# Redesigning a minibinder against a bacterial topoisomerase III, mutation by mutation

The target is DNA topoisomerase III from Campylobacterales, an enzyme that changes the topology of DNA; the chain used here may be only one domain of it.

Target sequence: MQKLTNFKKNKGNEMAITCPNCKKGTLKKGEKMVYCSEYKPTKNGDKWTNEGSCDFRIMFDQSKIFGKNLTPADIKNIVDGGTIENGQKKLSLDLDNKDFFVKIEKEEDEDL

Starting minibinder, 68 residues: GEEVDPPEFAIAFQMFERFDHPKLRKKKERLLARIRASGGPTRELMDQMLDFAYDVAIAREEEAEENQ

Backbone model:
Amino acid sequence: MQKLTNFKKNKGNEMAITCPNCKKGTLKKGEKMVYCSEYKPTKNGDKWTNEGSCDFRIMFDQSKIFGKNLTPADIKNIVDGGTIENGQKKLSLDLDNKDFFVKIEKEEDEDL
Amino acid sequence: GEEVDPPEFAIAFQMFERFDHPKLRKKKERLLARIRASGGPTRELMDQMLDFAYDVAIAREEEAEENQ
Repeated sequence: MQKLTNFKKNKGNEMAITCPNCKKGTLKKGEKMVYCSEYKPTKNGDKWTNEGSCDFRIMFDQSKIFGKNLTPADIKNIVDGGTIENGQKKLSLDLDNKDFFVKIEKEEDEDL
Repeated sequence: GEEVDPPEFAIAFQMFERFDHPKLRKKKERLLARIRASGGPTRELMDQMLDFAYDVAIAREEEAEENQ
């Protein structure tokens, strides 16, 4: 009768992917974004502060600039170093973009 | 403090709070007032905060193209 687990299993949808930004947390799947488990928000009055060590996230909705949404598989792909294409646009991971953590490039000239 | 709301709402709020653009200042002020009046983390407010962050990103891209 001992088949119950003692682990917390429903704090979020874990993707079994190590966060590429901090390399300590794991990525969780939310409704609008994938985000790092090391993000620890606390509400202080009317403000939110991060008491954790990481604020990595990637939005599923990339329609306004990239032109289409990402799937969880697409996010795994770019975390692994891959690239997502939409026409002449390419989207990849960019850890230096601290707002969106992606870069979107448009190919217009083939001779450069 | 209070129990932490879902991490997604907090991320959206922090992005909203950091993002500024002169063309969008009044829109930001109106959305901030709604957030303070709501008392709770709703999906509709989260969507509006994320949309605002993209509005700023687009306005910044348009300015970069005009200045090149």

The site on the target is a patch of strands and loops. Tyr35, Tyr39, Pro41 and Trp48 give it an aromatic, greasy character, Met33 and Met59 add more greasy surface, and Phe100 lies in a loop. Charged residues surround them: Glu31, Lys32, Lys47, Arg57, Asp61, Lys64 and Asp99. The binder meets this patch mainly with its first and third helices.

Nothing here has been measured in a lab: the structures are computed, and each effect is called from how favorably a structure prediction model rates the interface. Each mutant below is built on the running best, which changes only when a mutant is predicted to beat it.

## Glu2 to Arg

The binder bearing Glu2 to Arg is predicted to engage the target about as tightly as the running best does. Residue 2 sits in the loop before the first helix and has no steady target contact as either Glu or Arg. That probably explains why reversing its charge matters so little. Elsewhere, Met15 stops touching the target's Met59 and Arg18 loses its salt bridge with Asp99, with no clear penalty. The running best is still the starting design.

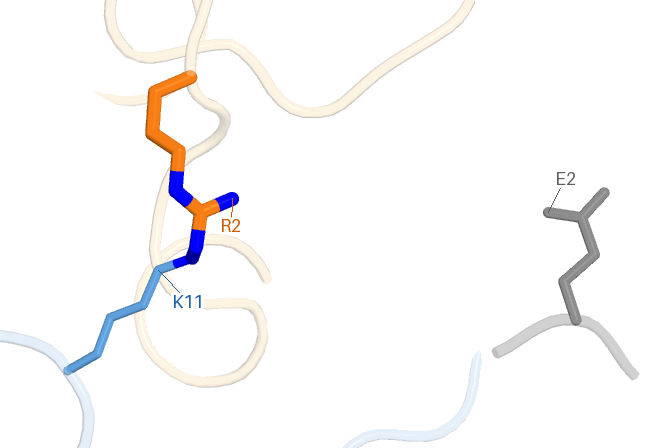
Glu2 to Arg, with the old side chain in gray, the new one in orange and the target's Lys11 in blue. Throughout, dashed lines are the polar contacts of just the one model drawn; the text follows the consensus of the predictions, so the two can differ.

## Gly1 to Asn, Glu17 to Gln, Ser38 to Gly and Leu50 to Gln

Gly1 to Asn, Glu17 to Gln, Ser38 to Gly and Leu50 to Gln together, compared with the running best, are predicted to reduce affinity for the target. Residues 1 and 38 touch nothing steadily before or after. On the first helix, Glu17 has a salt bridge with the target's Lys47, which uncharged Gln cannot form. On the third, Leu50 lies against Lys32 and Met59, and Gln keeps only Met59. Either loss could contribute, but the mutant cannot separate them. None of the four mutations is kept.

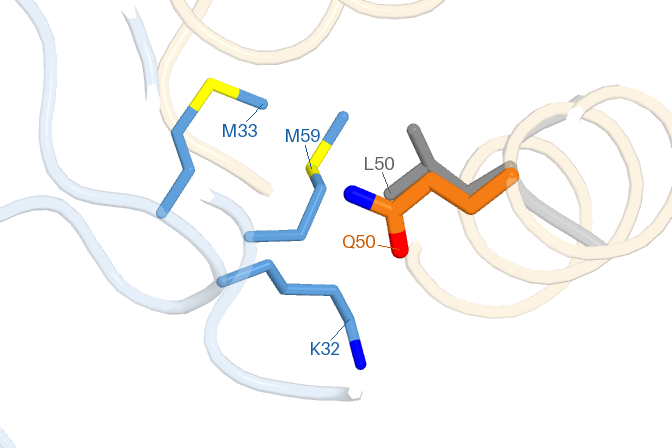
Leu50 to Gln, with the target's Lys32, Met33 and Met59.

## Asp51 to Leu

Consider Asp51 to Leu, on the third helix. Relative to the running best, the predicted affinity of this binder for the target is neither clearly raised nor lowered. Asp51 forms a salt bridge with the target's Lys64; Leu has no charge to offer and makes no steady contact. Nearby, Leu50 gains contact with Met33 and Tyr54 with Asp61, which may make up for the loss. Asp51 stays in the running best.

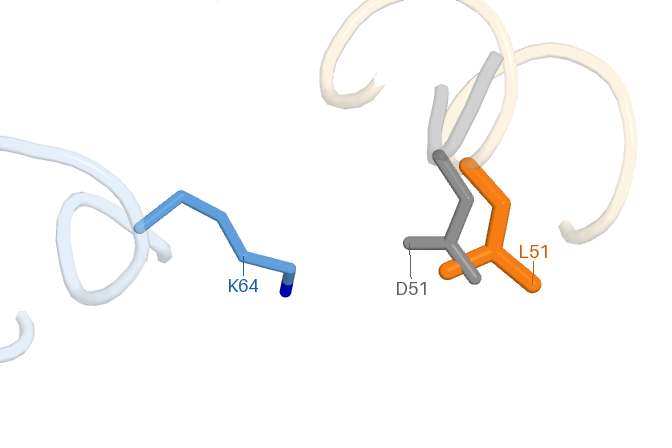
Asp51 to Leu, with the target's Lys64.

## Phe9 to Met, Ala10 to Glu, Ile11 to Val and Ala57 to Lys

The binder bearing Phe9 to Met, Ala10 to Glu, Ile11 to Val and Ala57 to Lys is predicted to engage the target far less tightly than the running best does. Phe9 rests on the target's Trp48, and Met loses that contact. Val11 still touches Met33, Tyr39 and Arg57 but no longer Tyr35. Glu10 actually gains a hydrogen bond to Tyr39, and Lys57 adds Ile65 to the existing contact with Phe100. Less aromatic and greasy contact on the first helix may outweigh these gains, though no single mutation can be blamed. All four are dropped.

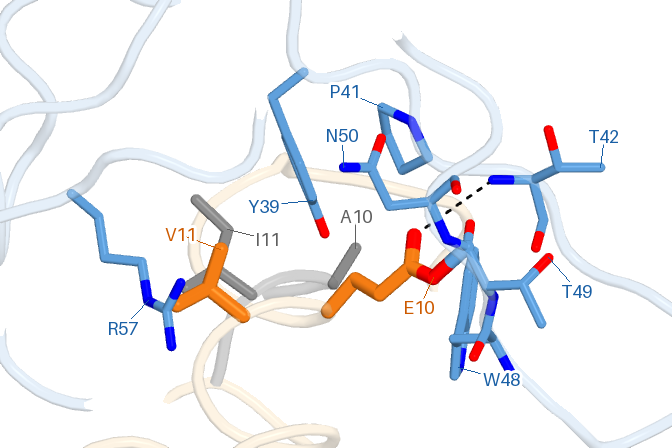
Ala10 to Glu and Ile11 to Val, with target residues including Tyr39, Pro41, Trp48 and Arg57.

## Asp51 to Thr

Asp51 to Thr, compared with the running best, is predicted to roughly preserve affinity for the target. As with Leu, the salt bridge to Lys64 disappears and no steady contact replaces it. Two quite different uncharged side chains thus give about the same result, which suggests that this salt bridge adds little in the starting design. Asp51 remains.

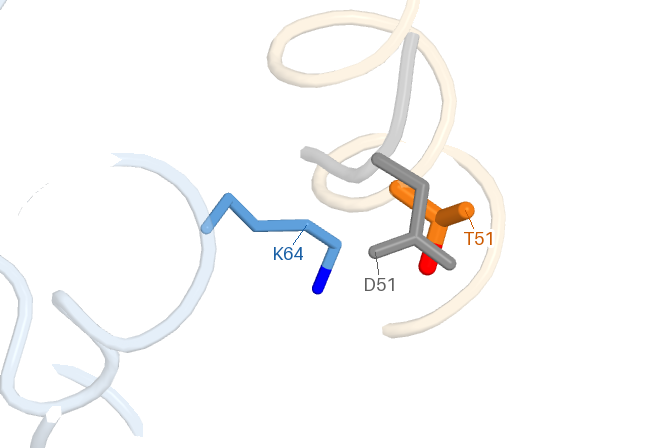
Asp51 to Thr, with the target's Lys64.

## Ala10 to Tyr

Consider Ala10 to Tyr, in the middle of the first helix's contact face. Relative to the running best, the predicted affinity of this binder for the target is lowered. Ala10 nestles among the target's Tyr39, Pro41 and Trp48; Tyr10 keeps the last two but loses Tyr39. The salt bridges from Glu17 to Lys47 and from Arg36 to Asp46 also vanish, while Arg60 gains one with Asp99. A likely reason is size: the spot that holds Ala may have little room for a large ring. Ala10 stays.

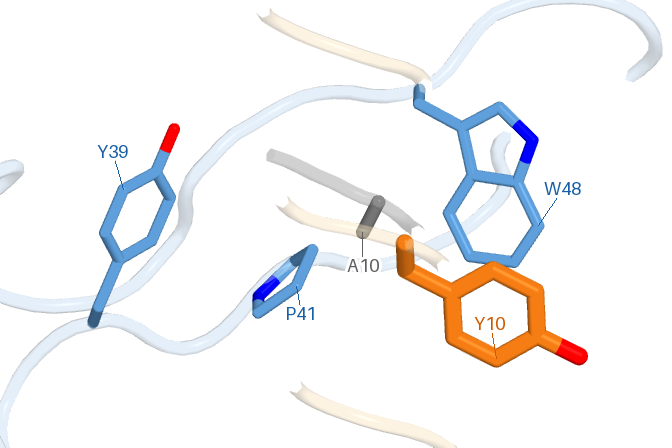
Ala10 to Tyr, with the target's Tyr39, Pro41 and Trp48.

## Glu8 to Lys, Phe9 to Arg, Phe13 to Leu and Met46 to Phe

The binder bearing Glu8 to Lys, Phe9 to Arg, Phe13 to Leu and Met46 to Phe is predicted to engage the target far less tightly than the running best does. The model no longer places this binder reliably, so its new contacts cannot be read. In the running best, Glu8 hydrogen-bonds to the backbone of Glu31, Lys32 and Met33, while Phe9 and Phe13 both lie on Trp48. Losing the acid and two aromatic rings together plausibly undoes the first helix's hold, but the shares are unknown. The running best is unchanged.

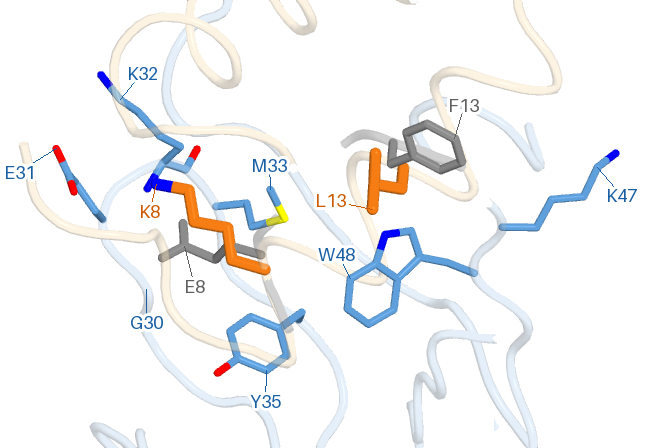
Glu8 to Lys and Phe13 to Leu, laid onto the earlier pose, with target residues including Glu31, Met33, Lys47 and Trp48.

## Ala10 to Ser

Ala10 to Ser, compared with the running best, is predicted to enhance affinity for the target. Ser10 keeps the contacts with Tyr39, Pro41 and Trp48 and adds hydrogen bonds to Tyr39, from both its side chain and its backbone. A small polar group probably suits this spot because it can bond to Tyr39 without adding much bulk. Ser10 is carried forward in a new running best.

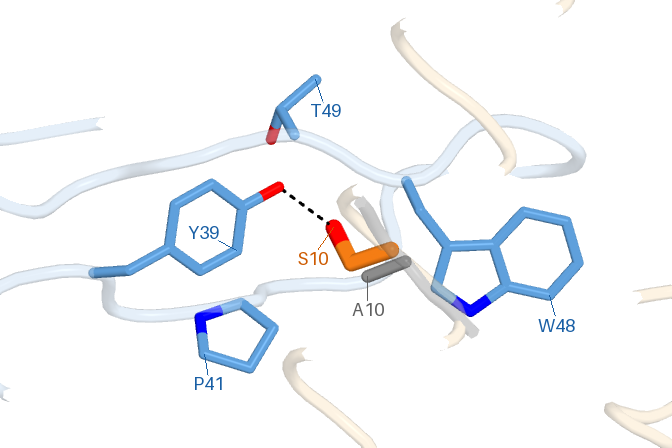
Ala10 to Ser, with the target's Tyr39, Pro41, Trp48 and Thr49.

## Leu50 to Tyr

Consider Leu50 to Tyr, on the third helix. Relative to the running best, the predicted affinity of this binder for the target is lowered. Tyr50 keeps Lys32 and Met59 and even adds Met33, while neighboring Tyr54 loses its contact with Asp61. The contact list alone does not explain the drop; the larger ring may simply fit less comfortably. Leu50 stays.

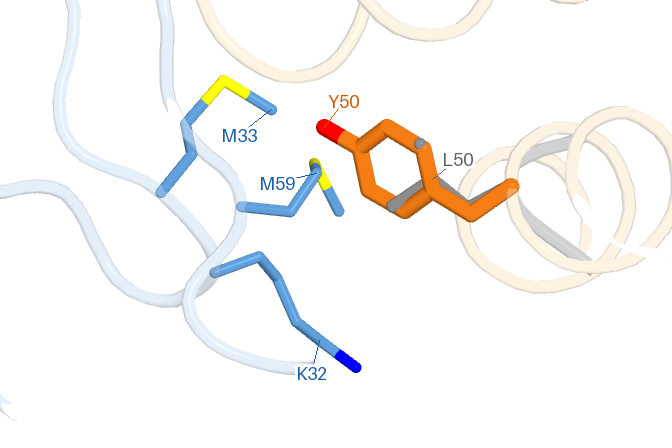
Leu50 to Tyr, with the target's Lys32, Met33 and Met59.

## Phe9 to Tyr, Ala53 to Val and Ile58 to Leu

The binder bearing Phe9 to Tyr, Ala53 to Val and Ile58 to Leu is predicted to engage the target more tightly than the running best does. Tyr9 remains on the target's Trp48, and Leu58 stays against Lys64 just as Ile did. The visible gain is at residue 53 on the third helix, where Ala reaches nothing steadily but Val touches Phe100. Added greasy contact there may help, though the three mutations are not tested apart. All three join Ser10 in the running best.

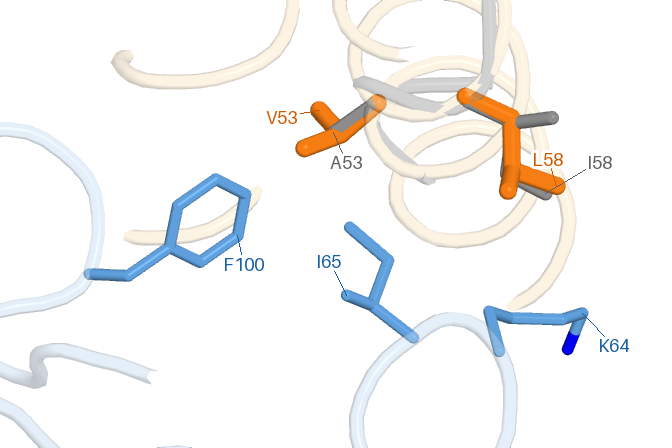
Ile58 to Leu and Ala53 to Val, with the target's Lys64, Ile65 and Phe100.

## Pro7 to Ala, Gln14 to Arg, Leu50 to Ile and Tyr54 to Asp

Pro7 to Ala, Gln14 to Arg, Leu50 to Ile and Tyr54 to Asp together, compared with the running best, are predicted to enhance affinity for the target. Ala7 keeps the target's Tyr35 and Pro41 and adds Tyr39. Arg14 trades a hydrogen bond to Tyr39 for contact with Trp48 and a salt bridge with Asp55. Ile50 holds the same Lys32 and Met59 as Leu. Asp54 is mixed: it sits by Lys64 but also near Asp61, which shares its charge. The new salt bridge from Arg14 is a plausible contributor, not a proven one. All four are carried forward.

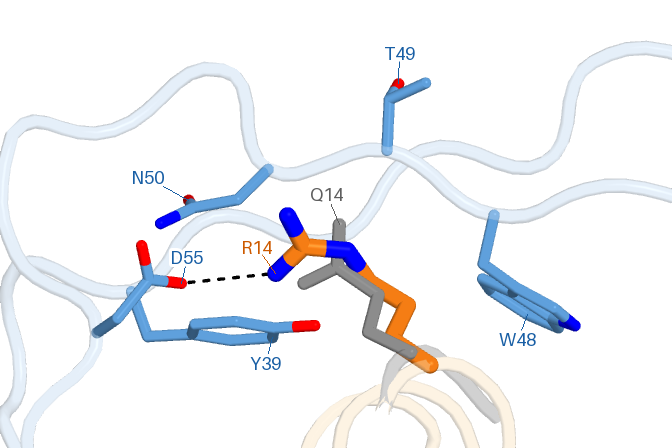
Gln14 to Arg, with the target's Tyr39, Trp48, Thr49, Asn50 and Asp55.

## Ile11 to Gly, Phe13 to Tyr and Asp51 to Trp

Consider Ile11 to Gly, Phe13 to Tyr and Asp51 to Trp together. Relative to the running best, the predicted affinity of this binder for the target is greatly lowered. Ile11 fills a pocket formed by the target's Met33, Tyr35, Tyr39 and Arg57; Gly11 has no side chain to do so and keeps only a backbone hydrogen bond to Tyr39. Tyr13 still rests on Trp48 and also meets Lys47. Trp51 gives up the bonds to Lys64. The emptied space at residue 11 is a likely cause, but not an isolated one. The running best holds.

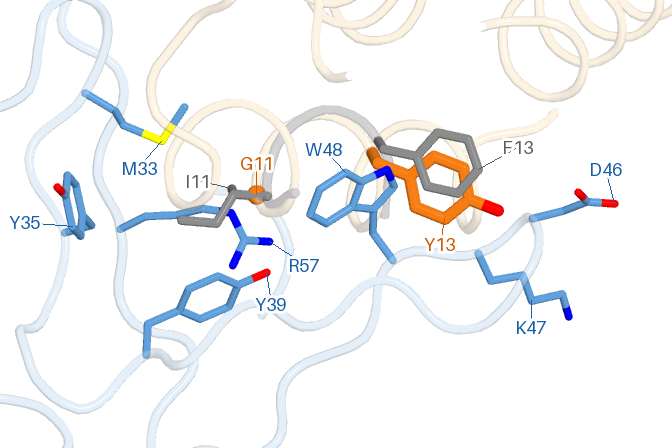
Ile11 to Gly and Phe13 to Tyr, with target residues including Met33, Tyr35, Tyr39, Trp48 and Arg57.

## Asp47 to Asn, Ile50 to Gln and Gln68 to Gly

The binder bearing Asp47 to Asn, Ile50 to Gln and Gln68 to Gly is predicted to engage the target less tightly than the running best does. Asn47 replaces a salt bridge to the target's Lys32 with a hydrogen bond, and Gln50 keeps Lys32 but loses Met59. Residue 68, at the tail, has little contact to lose. Weaker charge pairing and a polar group in a greasy spot both fit the drop, and the mutant does not say which matters more. None of the three is kept.

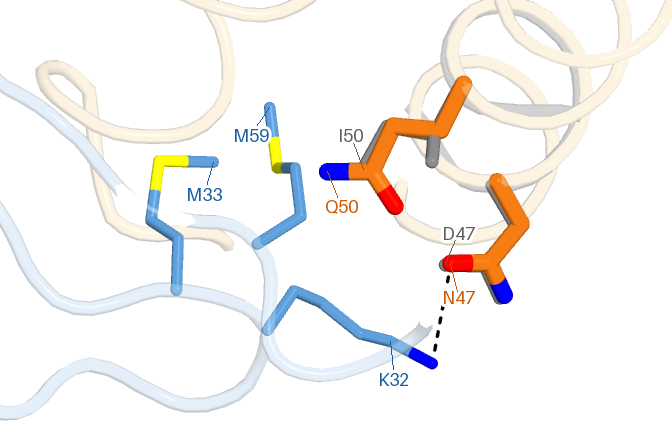
Ile50 to Gln and Asp47 to Asn, with the target's Lys32, Met33 and Met59.

## Arg18 to Lys

Arg18 to Lys, compared with the running best, is predicted to roughly preserve affinity for the target. Near the end of the first helix, either residue forms a salt bridge with Asp99. Arg18 also lies close to the target's like-charged Arg57, and Lys18 does not. The shared positive charge probably accounts for the similar result. Arg18 stays.

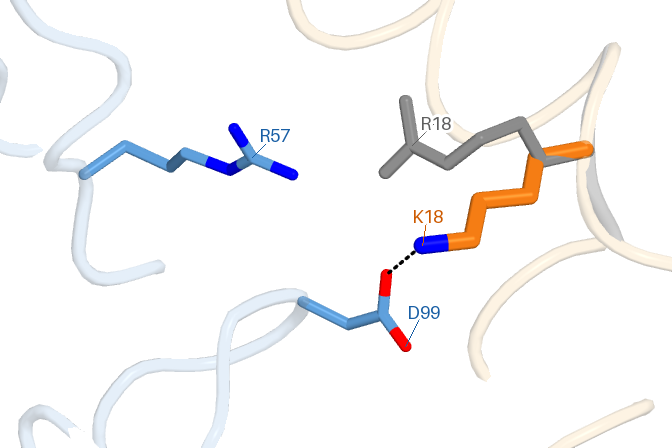
Arg18 to Lys, with the target's Arg57 and Asp99.

## Glu8 to Arg, Arg14 to Val and Asp55 to Trp

Consider Glu8 to Arg, Arg14 to Val and Asp55 to Trp together. Relative to the running best, the predicted affinity of this binder for the target is greatly lowered. Again the model finds no dependable placement, so only the old contacts can be discussed. Glu8 bonds to the backbone of residues 31 to 33, Arg14 pairs with Asp55 of the target, and the binder's own Asp55 pairs with Lys64. All three charged interactions are at risk at once, a plausible but unapportioned cause. The running best is kept.

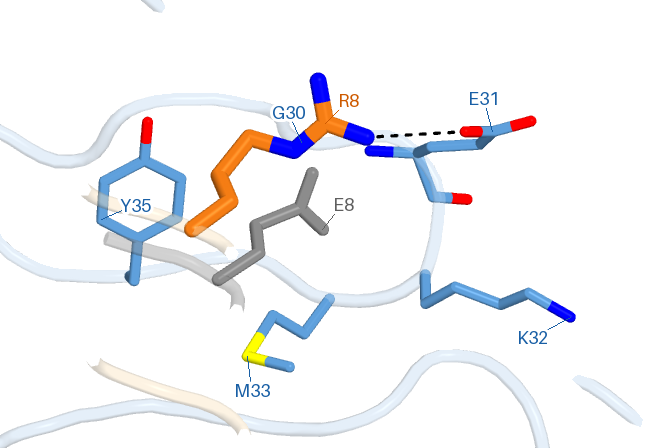
Glu8 to Arg, with the target's Gly30, Glu31, Lys32, Met33 and Tyr35.

## Ile11 to Glu, Ile50 to Glu and Asp54 to Leu

The binder bearing Ile11 to Glu, Ile50 to Glu and Asp54 to Leu is predicted to engage the target far less tightly than the running best does. On paper the contacts look good: Glu11 gains a salt bridge with Arg57 and a hydrogen bond to Tyr39, Glu50 keeps Lys32 and Met59, and Leu54 adds Met59. Yet Tyr9 loses Trp48, and Glu11 loses Tyr35. Placing charges where two greasy side chains sat may cost more than the new bonds return. The mutations are discarded.

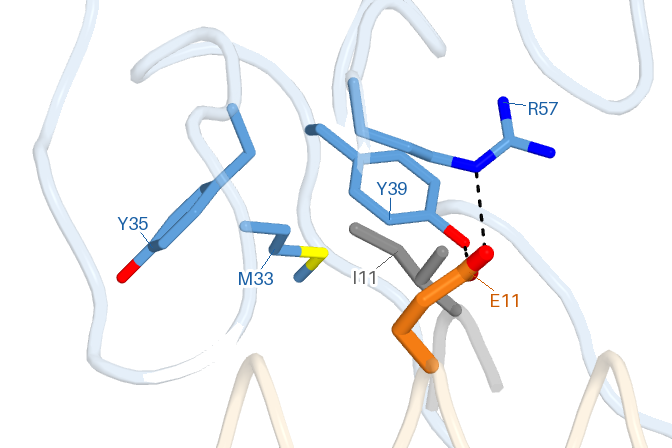
Ile11 to Glu, with the target's Met33, Tyr35, Tyr39 and Arg57.

## The final design

The overall best is the mutant that brought in Ala7, Arg14, Ile50 and Asp54, on top of Ser10, Tyr9, Val53 and Leu58. It is predicted to bind far more tightly than the starting design.

Final sequence: GEEVDPAEYSIAFRMFERFDHPKLRKKKERLLARIRASGGPTRELMDQMIDFVDDVALAREEEAEENQ

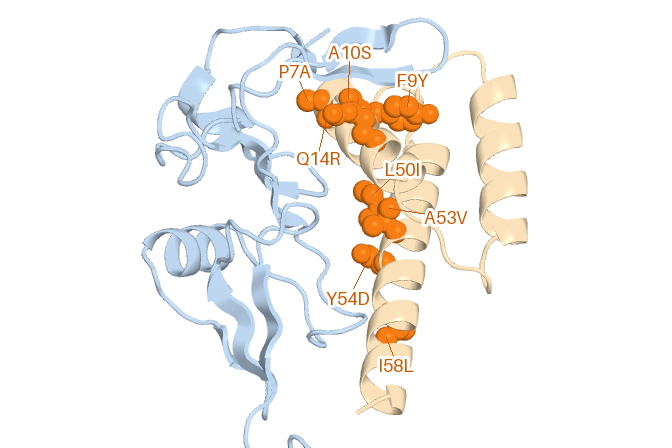
The whole final complex, target in pale blue and binder in pale orange, with side chains that differ from the start as orange spheres.

## What this target wants from a binder

The predictions favor a first helix that is greasy and aromatic at its center and charged around it. Residue 11 appears to need a full-sized greasy side chain among Met33, Tyr35, Tyr39 and Arg57: Val, Gly and Glu all appear in much weaker mutants, though always with other changes. Residue 10 has the clearest evidence, since Ser helps alone and Tyr hurts alone; it wants something small that can bond to Tyr39. Residues 9 and 13 seem best kept aromatic against Trp48. Residue 8 seems to want its acid, as both mutants with a basic replacement lose a reliable placement. At residue 18, either positive side chain serves to meet Asp99.

On the third helix, residue 50 favors a mid-sized greasy side chain against Lys32 and Met59. Tyr is worse there by itself, and Gln and Glu appear only in weaker combinations. Val53 against Phe100 and Arg14 against Asp55 are promising, but they arrived in company. Residue 51 tolerated losing its charge in the starting design, so its pairing with Lys64 looks optional there. Above all, avoid bulk at residue 10 and charge at residue 11, and do not assume that an extra hydrogen bond or salt bridge repays lost greasy contact.